The target is a bacterial DUF1122 domain-containing protein, possibly just one domain of it: MRLSKTTIDDLRSRLREGTEWGEGRFYAVKVKVGRFAEEEDFVMVLEDKHILTVKLFYGREPYWKPWAELFDIDTSFFESPAEDWLYRLLSDRFDRLFVEYYTDPKTMWELKKGVPVEETRLGKKLRDLGYVRFRDWYIPEGGREGGYKIQAER

The starting binder is a nanobody, numbered sequentially rather than by an antibody scheme: QVQLQESGGGLVQAGGSLRLSCTYSGQTSIIFEIGWFRQAPGKERETVATILIKEGGVQYADAVKGRFTISRDNAKDTVYLEMNSLKPEDTAVYYCASTRPGSSIDEVDNWGQGTQVTVSS

The two are predicted to dock like this:
């Protein structure tokens, strides 16, 4: 299944419009066309500060289902109003989310303690949005900071 | 399409070690994850270990943690499973399998043919 052009255009518009975060606005400042024509990267900023990158794969018929991925995440994003806004925006359109290279201290600490991913801070937020199946991978050192990649789907 | 070829299976005594290899070819740029799975006679297939090809992130089944190590060599398009401290209950056909980005958690894209591992007492 592939997202419709109308759904894609609305999503692009919502990311560009962004949302309030304190006295600033969190929004997309550029779009990078990814490796595939069905793929786009959005750089999200608070004012002029890079906060994270959102990769969107819109799907490709007949076998390539849509997904969204958050990566290069500044720690300030977690527990901000932007976090809830973005998860809701993406959850309205994607059955699959990835959160990558993840610096949320609370969720990372919980995973290291053996808390199941769906019971962590991040997992609970995504469960509240209807995600029901979770995977996590520990990412060792190797050109990136140690952390976790989390997959959620519904 | 992705093709997968396992090698390195065989007969080994309990407490021994074995290294399995999974070489992948074809449209390798679409591979998200390579996993090792096993199926013993009369049992359901189970996940053993997985690795994210780009990031190197790993998962292990509880039964193999501390004994097995999954790794990758992207220059050779190969994933390895180093199996140490082998037990008779590790006896199974071992399969490698690939997923692509956005696959369902249980949705494998391609399977290899399998390689037999037998651990004797």
């Amino acid at each position: 299944m592939r997202l419709s052009k109308t759904t894609i255009d609305d999503l692009r518009s919502r990311l560009r419009e962004g949302t309030e975060w304190g006295e600033g606005r969190f929004y997309a400042v550029k779009v990078k066309v990814g490796r595939f024509a069905e793929e786009e990267d959005f750089v999200m900023v608070l004012e002029d500060k890079h906060i994270l990158t959102v990769k969107l794969f819109y799907g490709r018929e007949p076998y390539w289902k849509p997904w969204a991925e958050l990566f290069d995440i500044d720690t300030s994003f977690f527990e901000s109003p932007a976090e809830d806004w973005l998860y809701r925006l993406l959850s309205d359109r994607f059955d699959r989310l990835f959160v990558e290279y993840y610096t949320d201290p609370k969720t990372m600490w919980e995973l290291k303690k053996g808390v199941p991913v769906e019971e962590t801070r991040l997992g609970k937020k995504l469960r509240d949005l209807g995600y029901v199946r979770f995977r996590d991978w520990y990412i060792p050192e190797g050109g990136r900071e140690g952390g976790y990649k989390i997959q959620a789907e519904r | 399409q992705v093709q997968l070829q396992e090698s390195g299976g065989g007969l080994v005594q309990a407490g021994g070690s074995l290294r399995l290899s999974c070489t992948y070819s074809g449209q390798t740029s679409i591979i998200f994850e390579i996993g090792w799975f096993r199926q013993a006679p009369g049992k359901e297939r189970e996940t053993v270990a997985t690795i994210l090809i780009k990031e190197g992130g790993v998962q292990y089944a509880d039964a193999v943690k501390g004994r097995f190590t999954i790794s990758r060599d992207n220059a050779k398009d190969t994933v390895y499973l180093e199996m140490n401290s082998l037990k008779p209950e590790d006896t199974a056909v071992y399969y490698c399998a690939s997923t692509r980005p956005g696959s369902s958690i249980d949705e494998v894209d391609n399977w290899g043919q399998g390689t037999q591992v037998t651990v004797s007492s």

The site lies mostly on target strands, where Trp137 sits among charged residues including Arg96, Arg133, Arg135, Lys149 and Glu153. The binder's CDR1 and CDR2 gather around Trp137, while CDR3 reaches the arginines and the loop carrying target Trp64. All structures and outcomes here are computed, and none has been confirmed by experiment.

## Variant 1: G57V

With G57V, predicted binding weakens sharply. Binder Gly57 only grazes target Trp137, Tyr138 and Ile139, yet with valine the complex cannot be modelled reliably. The position may lack room for a side chain, or need a backbone shape that glycine adopts easily.

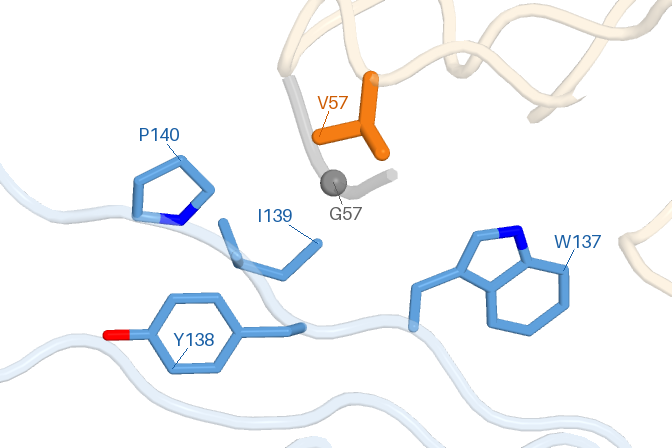
G57V beside target Trp137 to Pro140, with the old residue in gray, the new in orange and the target's in blue. Dashes in these pictures mark polar contacts in a single prediction; the text goes by what most predictions agree on, which may be fewer bonds.

## Variant 2: E55L

Variant E55L behaves as a badly compromised binder in the prediction. Binder Glu55 forms a salt bridge with target Lys149, though it also lies near the target's acidic Glu69 and Glu100. Leucine leaves the binder's placement uncertain, suggesting that the bridge outweighs the repulsion.

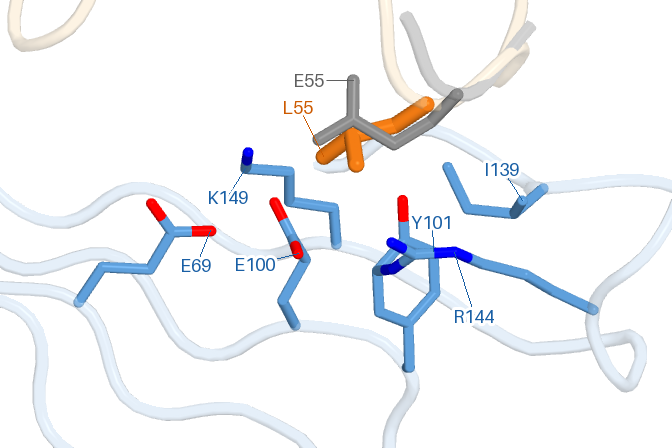
E55L overlaid on the earlier pose, near target Glu69, Glu100 and Lys149.

## Variant 3: S104I

With S104I, computed binding comes out weaker than for the running best. Binder Ser104 brushes target Arg96, Arg133, Gln151 and Glu153. Isoleucine finds no lasting partner, and binder Ile105 loses its contact with target Arg135. A branched hydrophobic group probably suits this polar patch poorly.

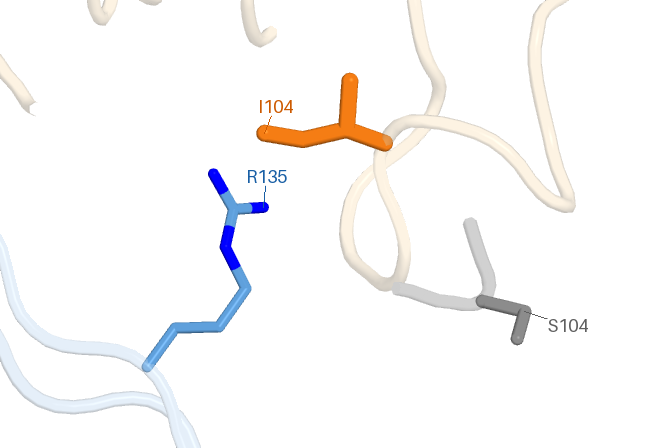
S104I near target Arg135, with the old binder overlaid on the new pose.

## Variant 4: K54L

With K54L, modelled binding falls steeply. Binder Lys54 sits near target Arg35, so removing its charge might seem helpful, but no dependable complex emerges. The contacts do not explain this.

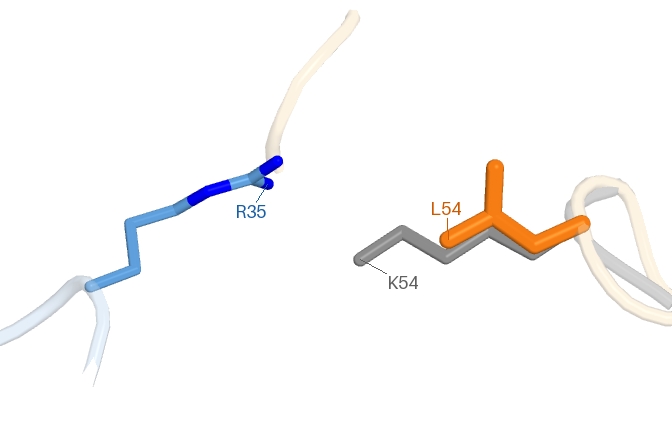
K54L overlaid on the earlier pose, near target Arg35.

## Variant 5: I30F/E55F/S103Y

Variant I30F/E55F/S103Y is predicted to be a much poorer binder. Beforehand, binder Ile30 rests against target Trp64, Glu55 pairs with target Lys149, and Ser103 is at the margin of the interface. With three aromatics in their place, the pose is unresolved. Losing the salt bridge may contribute, as with E55L, but the effects cannot be separated.

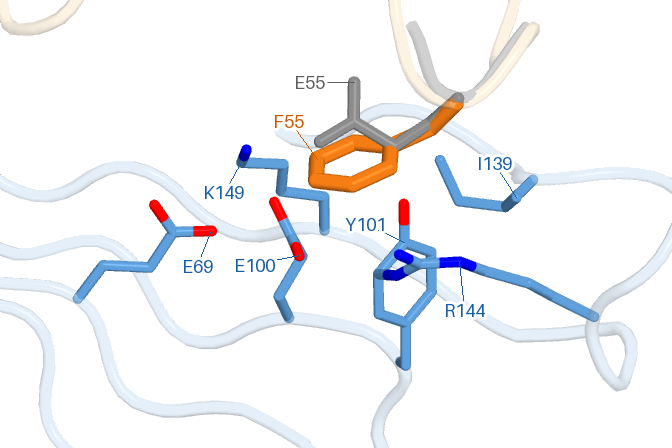
E55F overlaid on the earlier pose, near target Glu100, Ile139 and Lys149.

## Variant 6: F32S/V58L/S104Q

With F32S/V58L/S104Q, predicted binding comes out stronger than for the running best, and all three substitutions carry forward. Binder Ser32 gives up the phenylalanine's contacts with target Phe98, Trp137 and Lys149. Binder Leu58 keeps valine's backbone hydrogen bond to target Tyr138 and also reaches Pro140, a natural partner for a nonpolar side chain. Binder Gln104 lies against target Gln151 and hydrogen-bonds to Glu153, both of which serine only brushed. This variant alone cannot show which change helps.

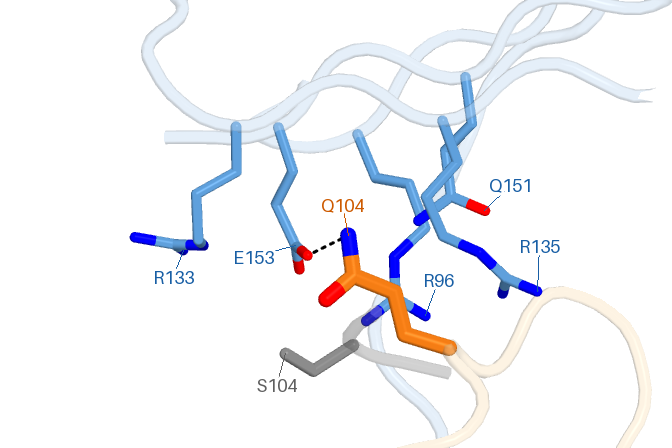
S104Q among target Arg96, Arg133, Gln151 and Glu153.

## Variant 7: L58V

With L58V, computed binding weakens greatly. Restoring valine loses both the contact with target Pro140 and the backbone bond to Tyr138, and binder Thr50 loses its hydrogen bond to target Trp137. The reversion isolates binder Leu58 as important in this background, perhaps because its longer reach steadies CDR2.

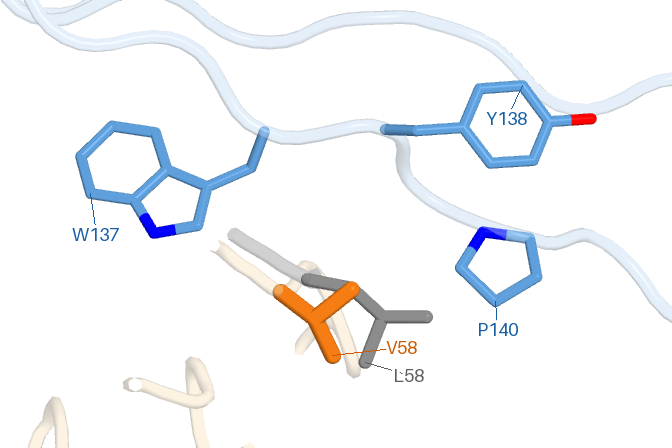
L58V beside target Trp137, Tyr138 and Pro140.

## Variant 8: Q104G

Variant Q104G behaves as a greatly improved binder in the prediction and becomes the running best. Glycine surrenders glutamine's close contacts with target Gln151 and Glu153, but its neighbours gain. The backbone of binder Ser103 now bonds to target Gln151, and binder Ile105 settles against target Arg133 and Phe134. Removing the side chain probably lets CDR3 fit the strands more closely.

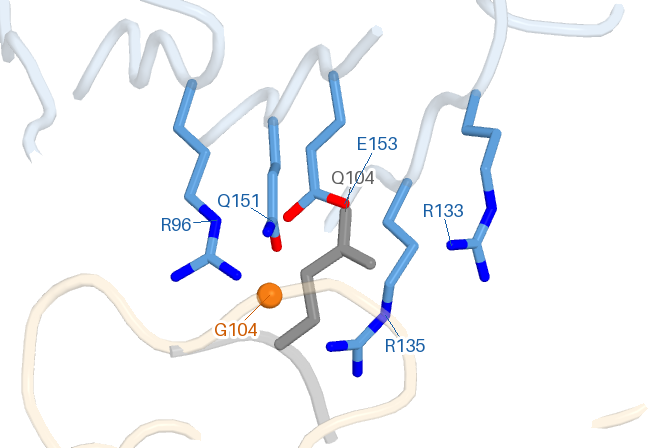
Q104G among target Arg96, Arg133, Gln151 and Glu153.

## Variant 9: E33Y/L58Y/G102A

With E33Y/L58Y/G102A, modelled binding comes out far weaker than for the running best. At binder position 33, a salt bridge to target Arg135 becomes a hydrogen bond. Binder Tyr58 adds contact with target Tyr138, and binder Ala102 with target Trp64 and Lys65, while binder Ser103 loses its bond to target Gln151. The lost charge pair is one plausible cause among several.

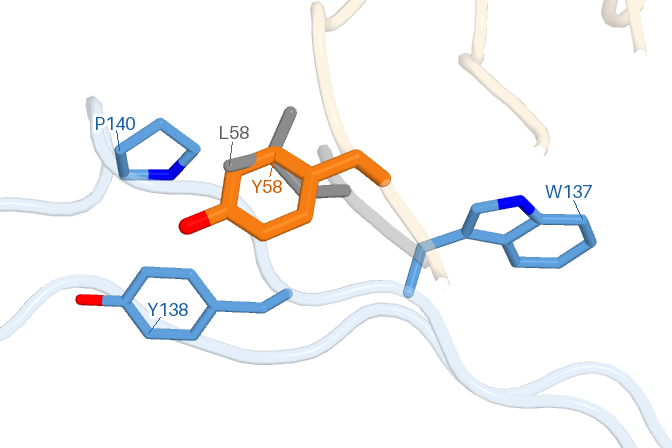
L58Y beside target Trp137, Tyr138 and Pro140.

## Variant 10: E55K/L58K/E107D

With E55K/L58K/E107D, predicted binding weakens. Binder Lys55 cannot form the salt bridge to target Lys149, and binder Lys58 lets go of target Tyr138 and Pro140. Binder Asp107 preserves glutamate's bridge to target Arg96, so the two lysines are the likelier causes.

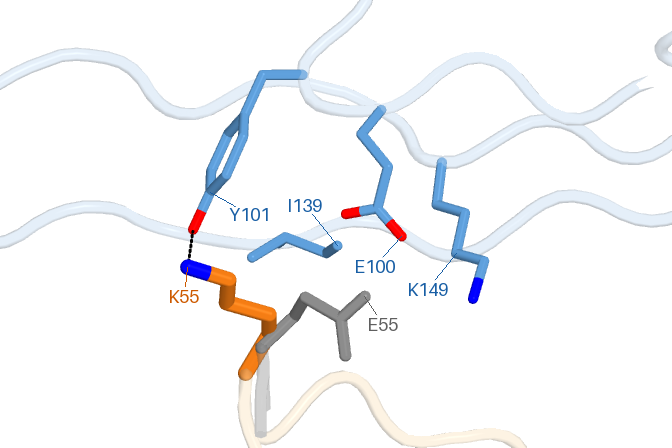
E55K near target Glu100, Ile139 and Lys149.

## Variant 11: L58I

Variant L58I is computed to be a poorer binder. Isoleucine holds neither leucine's backbone bond to target Tyr138 nor its contact with Pro140, and binder Thr50 switches its hydrogen bond from target Trp137 to Arg135. Since leucine and isoleucine are isomers, shape appears to matter beyond hydrophobicity.

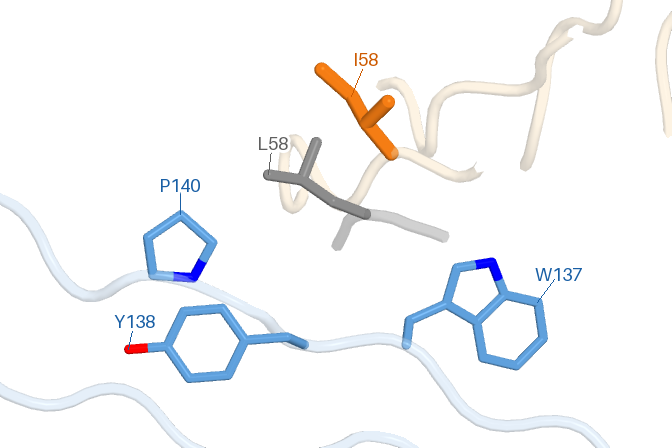
L58I beside target Trp137, Tyr138 and Pro140.

## Variant 12: L58W/G102W/I105T

With L58W/G102W/I105T, expected binding comes out far below the running best, and the binder has no reliable placement. Tryptophans replace binder Leu58, which meets target Pro140, and binder Gly102, whose backbone bonds to target Arg96. Threonine shortens binder Ile105, which spans target Arg133 to Arg135, Gln151 and Glu153. Crowding and lost nonpolar contact could both contribute.

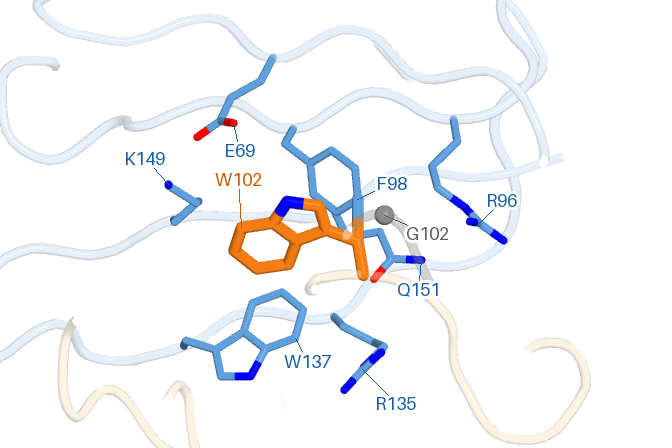
G102W among target Arg96, Phe98, Trp137 and Gln151.

## Variant 13: G57D

With G57D, predicted binding drops sharply. Glycine's light contact with target Trp137 to Ile139 gives way to an uncertain complex. A charged residue fares like the nonpolar valine, which points to size or backbone geometry more than polarity.

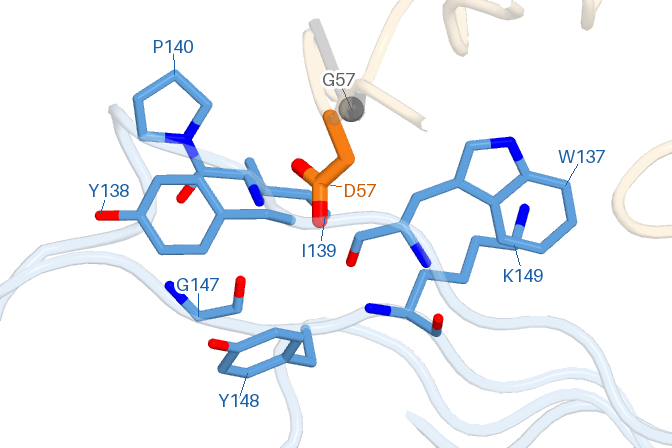
G57D overlaid on the earlier pose, near target Trp137, Ile139 and Lys149.

## Variant 14: L58Y/G102L/D106N

Variant L58Y/G102L/D106N is modelled as a severely compromised binder. The pose shifts, with binder Leu102 against target Phe98 and Trp137 and no longer bonded to Arg96. Binder Tyr58 retains leucine's contacts, but Asn106 loses aspartate's salt bridge to target Arg133. The new hydrophobic contacts apparently do not compensate, though no single substitution can be blamed.

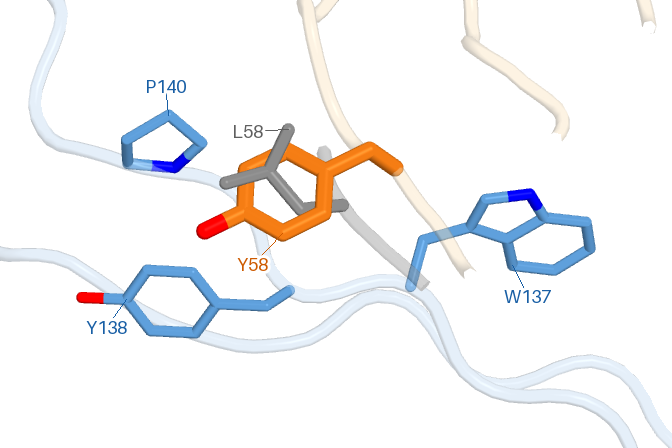
L58Y next to target Trp137, Tyr138 and Pro140.

## Variant 15: G57L

With G57L, computed binding comes out much weaker than for the running best. Where glycine skims target Trp137 to Ile139, leucine yields no trustworthy arrangement. This strengthens the inference that a side chain does not fit here.

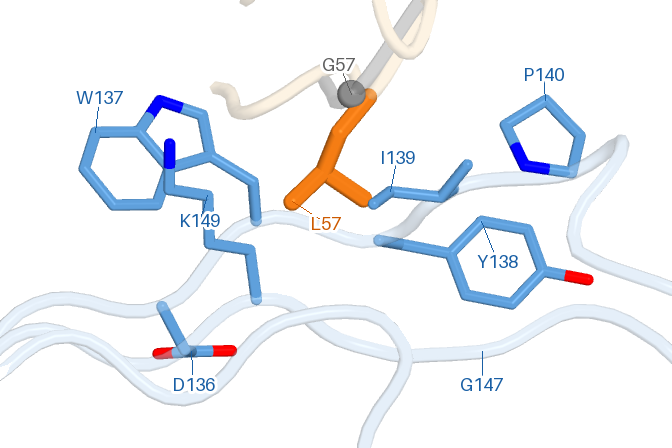
G57L overlaid on the earlier pose, near target Trp137, Tyr138 and Ile139.

## Variant 16: G57I/G102W/D106Y

With G57I/G102W/D106Y, predicted binding weakens greatly, and the new contacts cannot be assigned. The variant replaces both glycines with bulky residues and removes the charge that pairs with target Arg133. Judging from the single substitutions at binder position 57, that change alone might suffice.

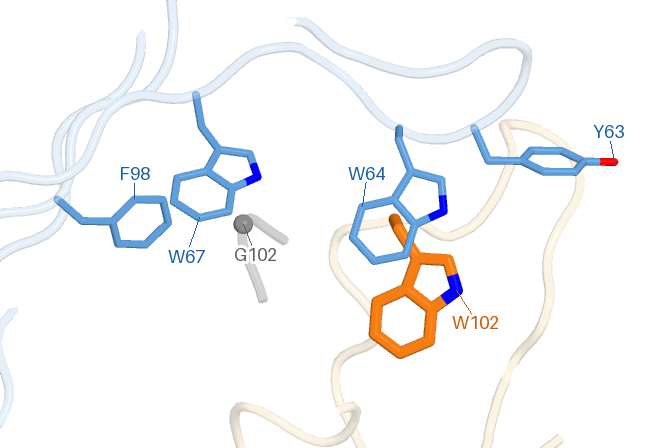
G102W overlaid on the earlier pose, near target Tyr63, Trp64, Trp67 and Phe98.

## Variant 17: L52F

Variant L52F behaves as a weaker binder in the prediction. Binder Leu52 touches both target Trp137 and Lys149, whereas phenylalanine keeps only the tryptophan. The flat ring may fit this space less well.

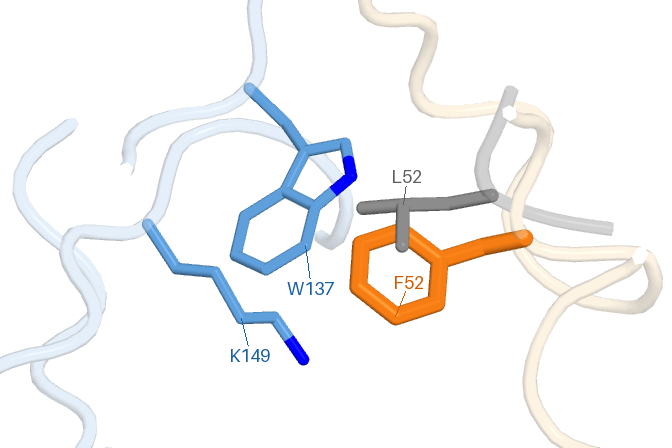
L52F beside target Trp137 and Lys149.

## Variant 18: D106A

With D106A, modelled binding comes out far weaker than for the running best. The salt bridge to target Arg133 disappears, along with the contacts that binder Ser103 and Ile105 gained through Q104G. Binder Asp106 therefore seems to anchor this stretch of CDR3.

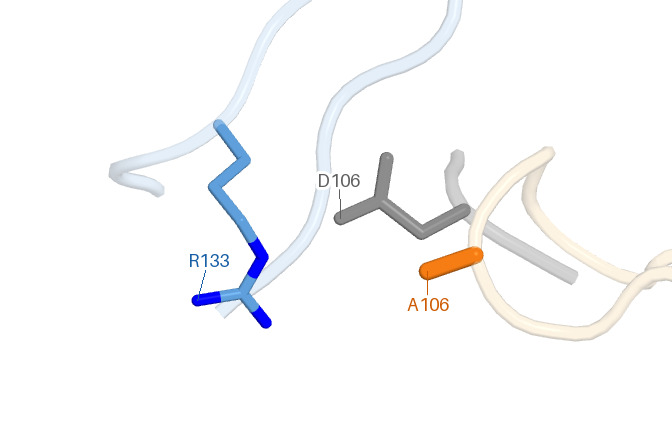
D106A beside target Arg133.

## The resulting design

The overall best carries F32S/V58L/S104G and is predicted, with a confidently modelled interface, to bind far better than the start: QVQLQESGGGLVQAGGSLRLSCTYSGQTSIISEIGWFRQAPGKERETVATILIKEGGLQYADAVKGRFTISRDNAKDTVYLEMNSLKPEDTAVYYCASTRPGSGIDEVDNWGQGTQVTVSS

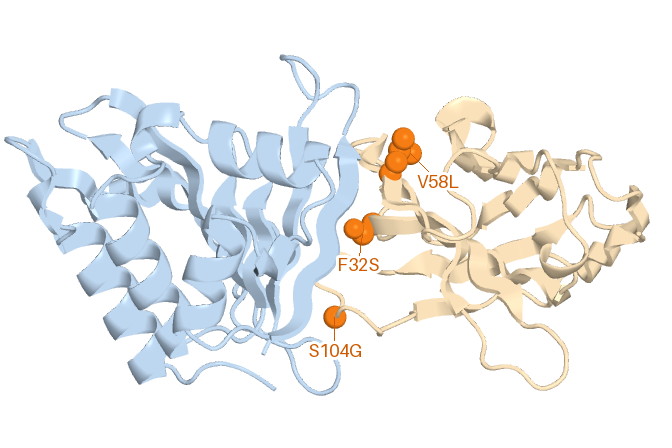
The final complex, with the target in pale blue, the binder in pale orange and the changed side chains as orange spheres.

## What the target wants

The predictions favor acidic binder residues facing the target's basic ones: Glu33 with Arg135, Glu55 with Lys149, Asp106 with Arg133 and Glu107 with Arg96. Single substitutions support Glu55 and Asp106, while the other two rest mainly on their contacts.

Along target Trp137 to Pro140, they favor leucine at binder positions 52 and 58 and glycine at 57, with binder Thr50 and Gln59 supplying hydrogen bonds. In CDR3, they favor Gly104, which appears to let Ser103 and Ile105 lie against the strands. Binder Gly102 is also worth keeping, although it is only replaced in combinations.

They disfavor side chains at binder position 57, valine or isoleucine in place of Leu58, phenylalanine at 52, leucine at 54, bulk at 104, and loss of the negative charge at 55 or 106.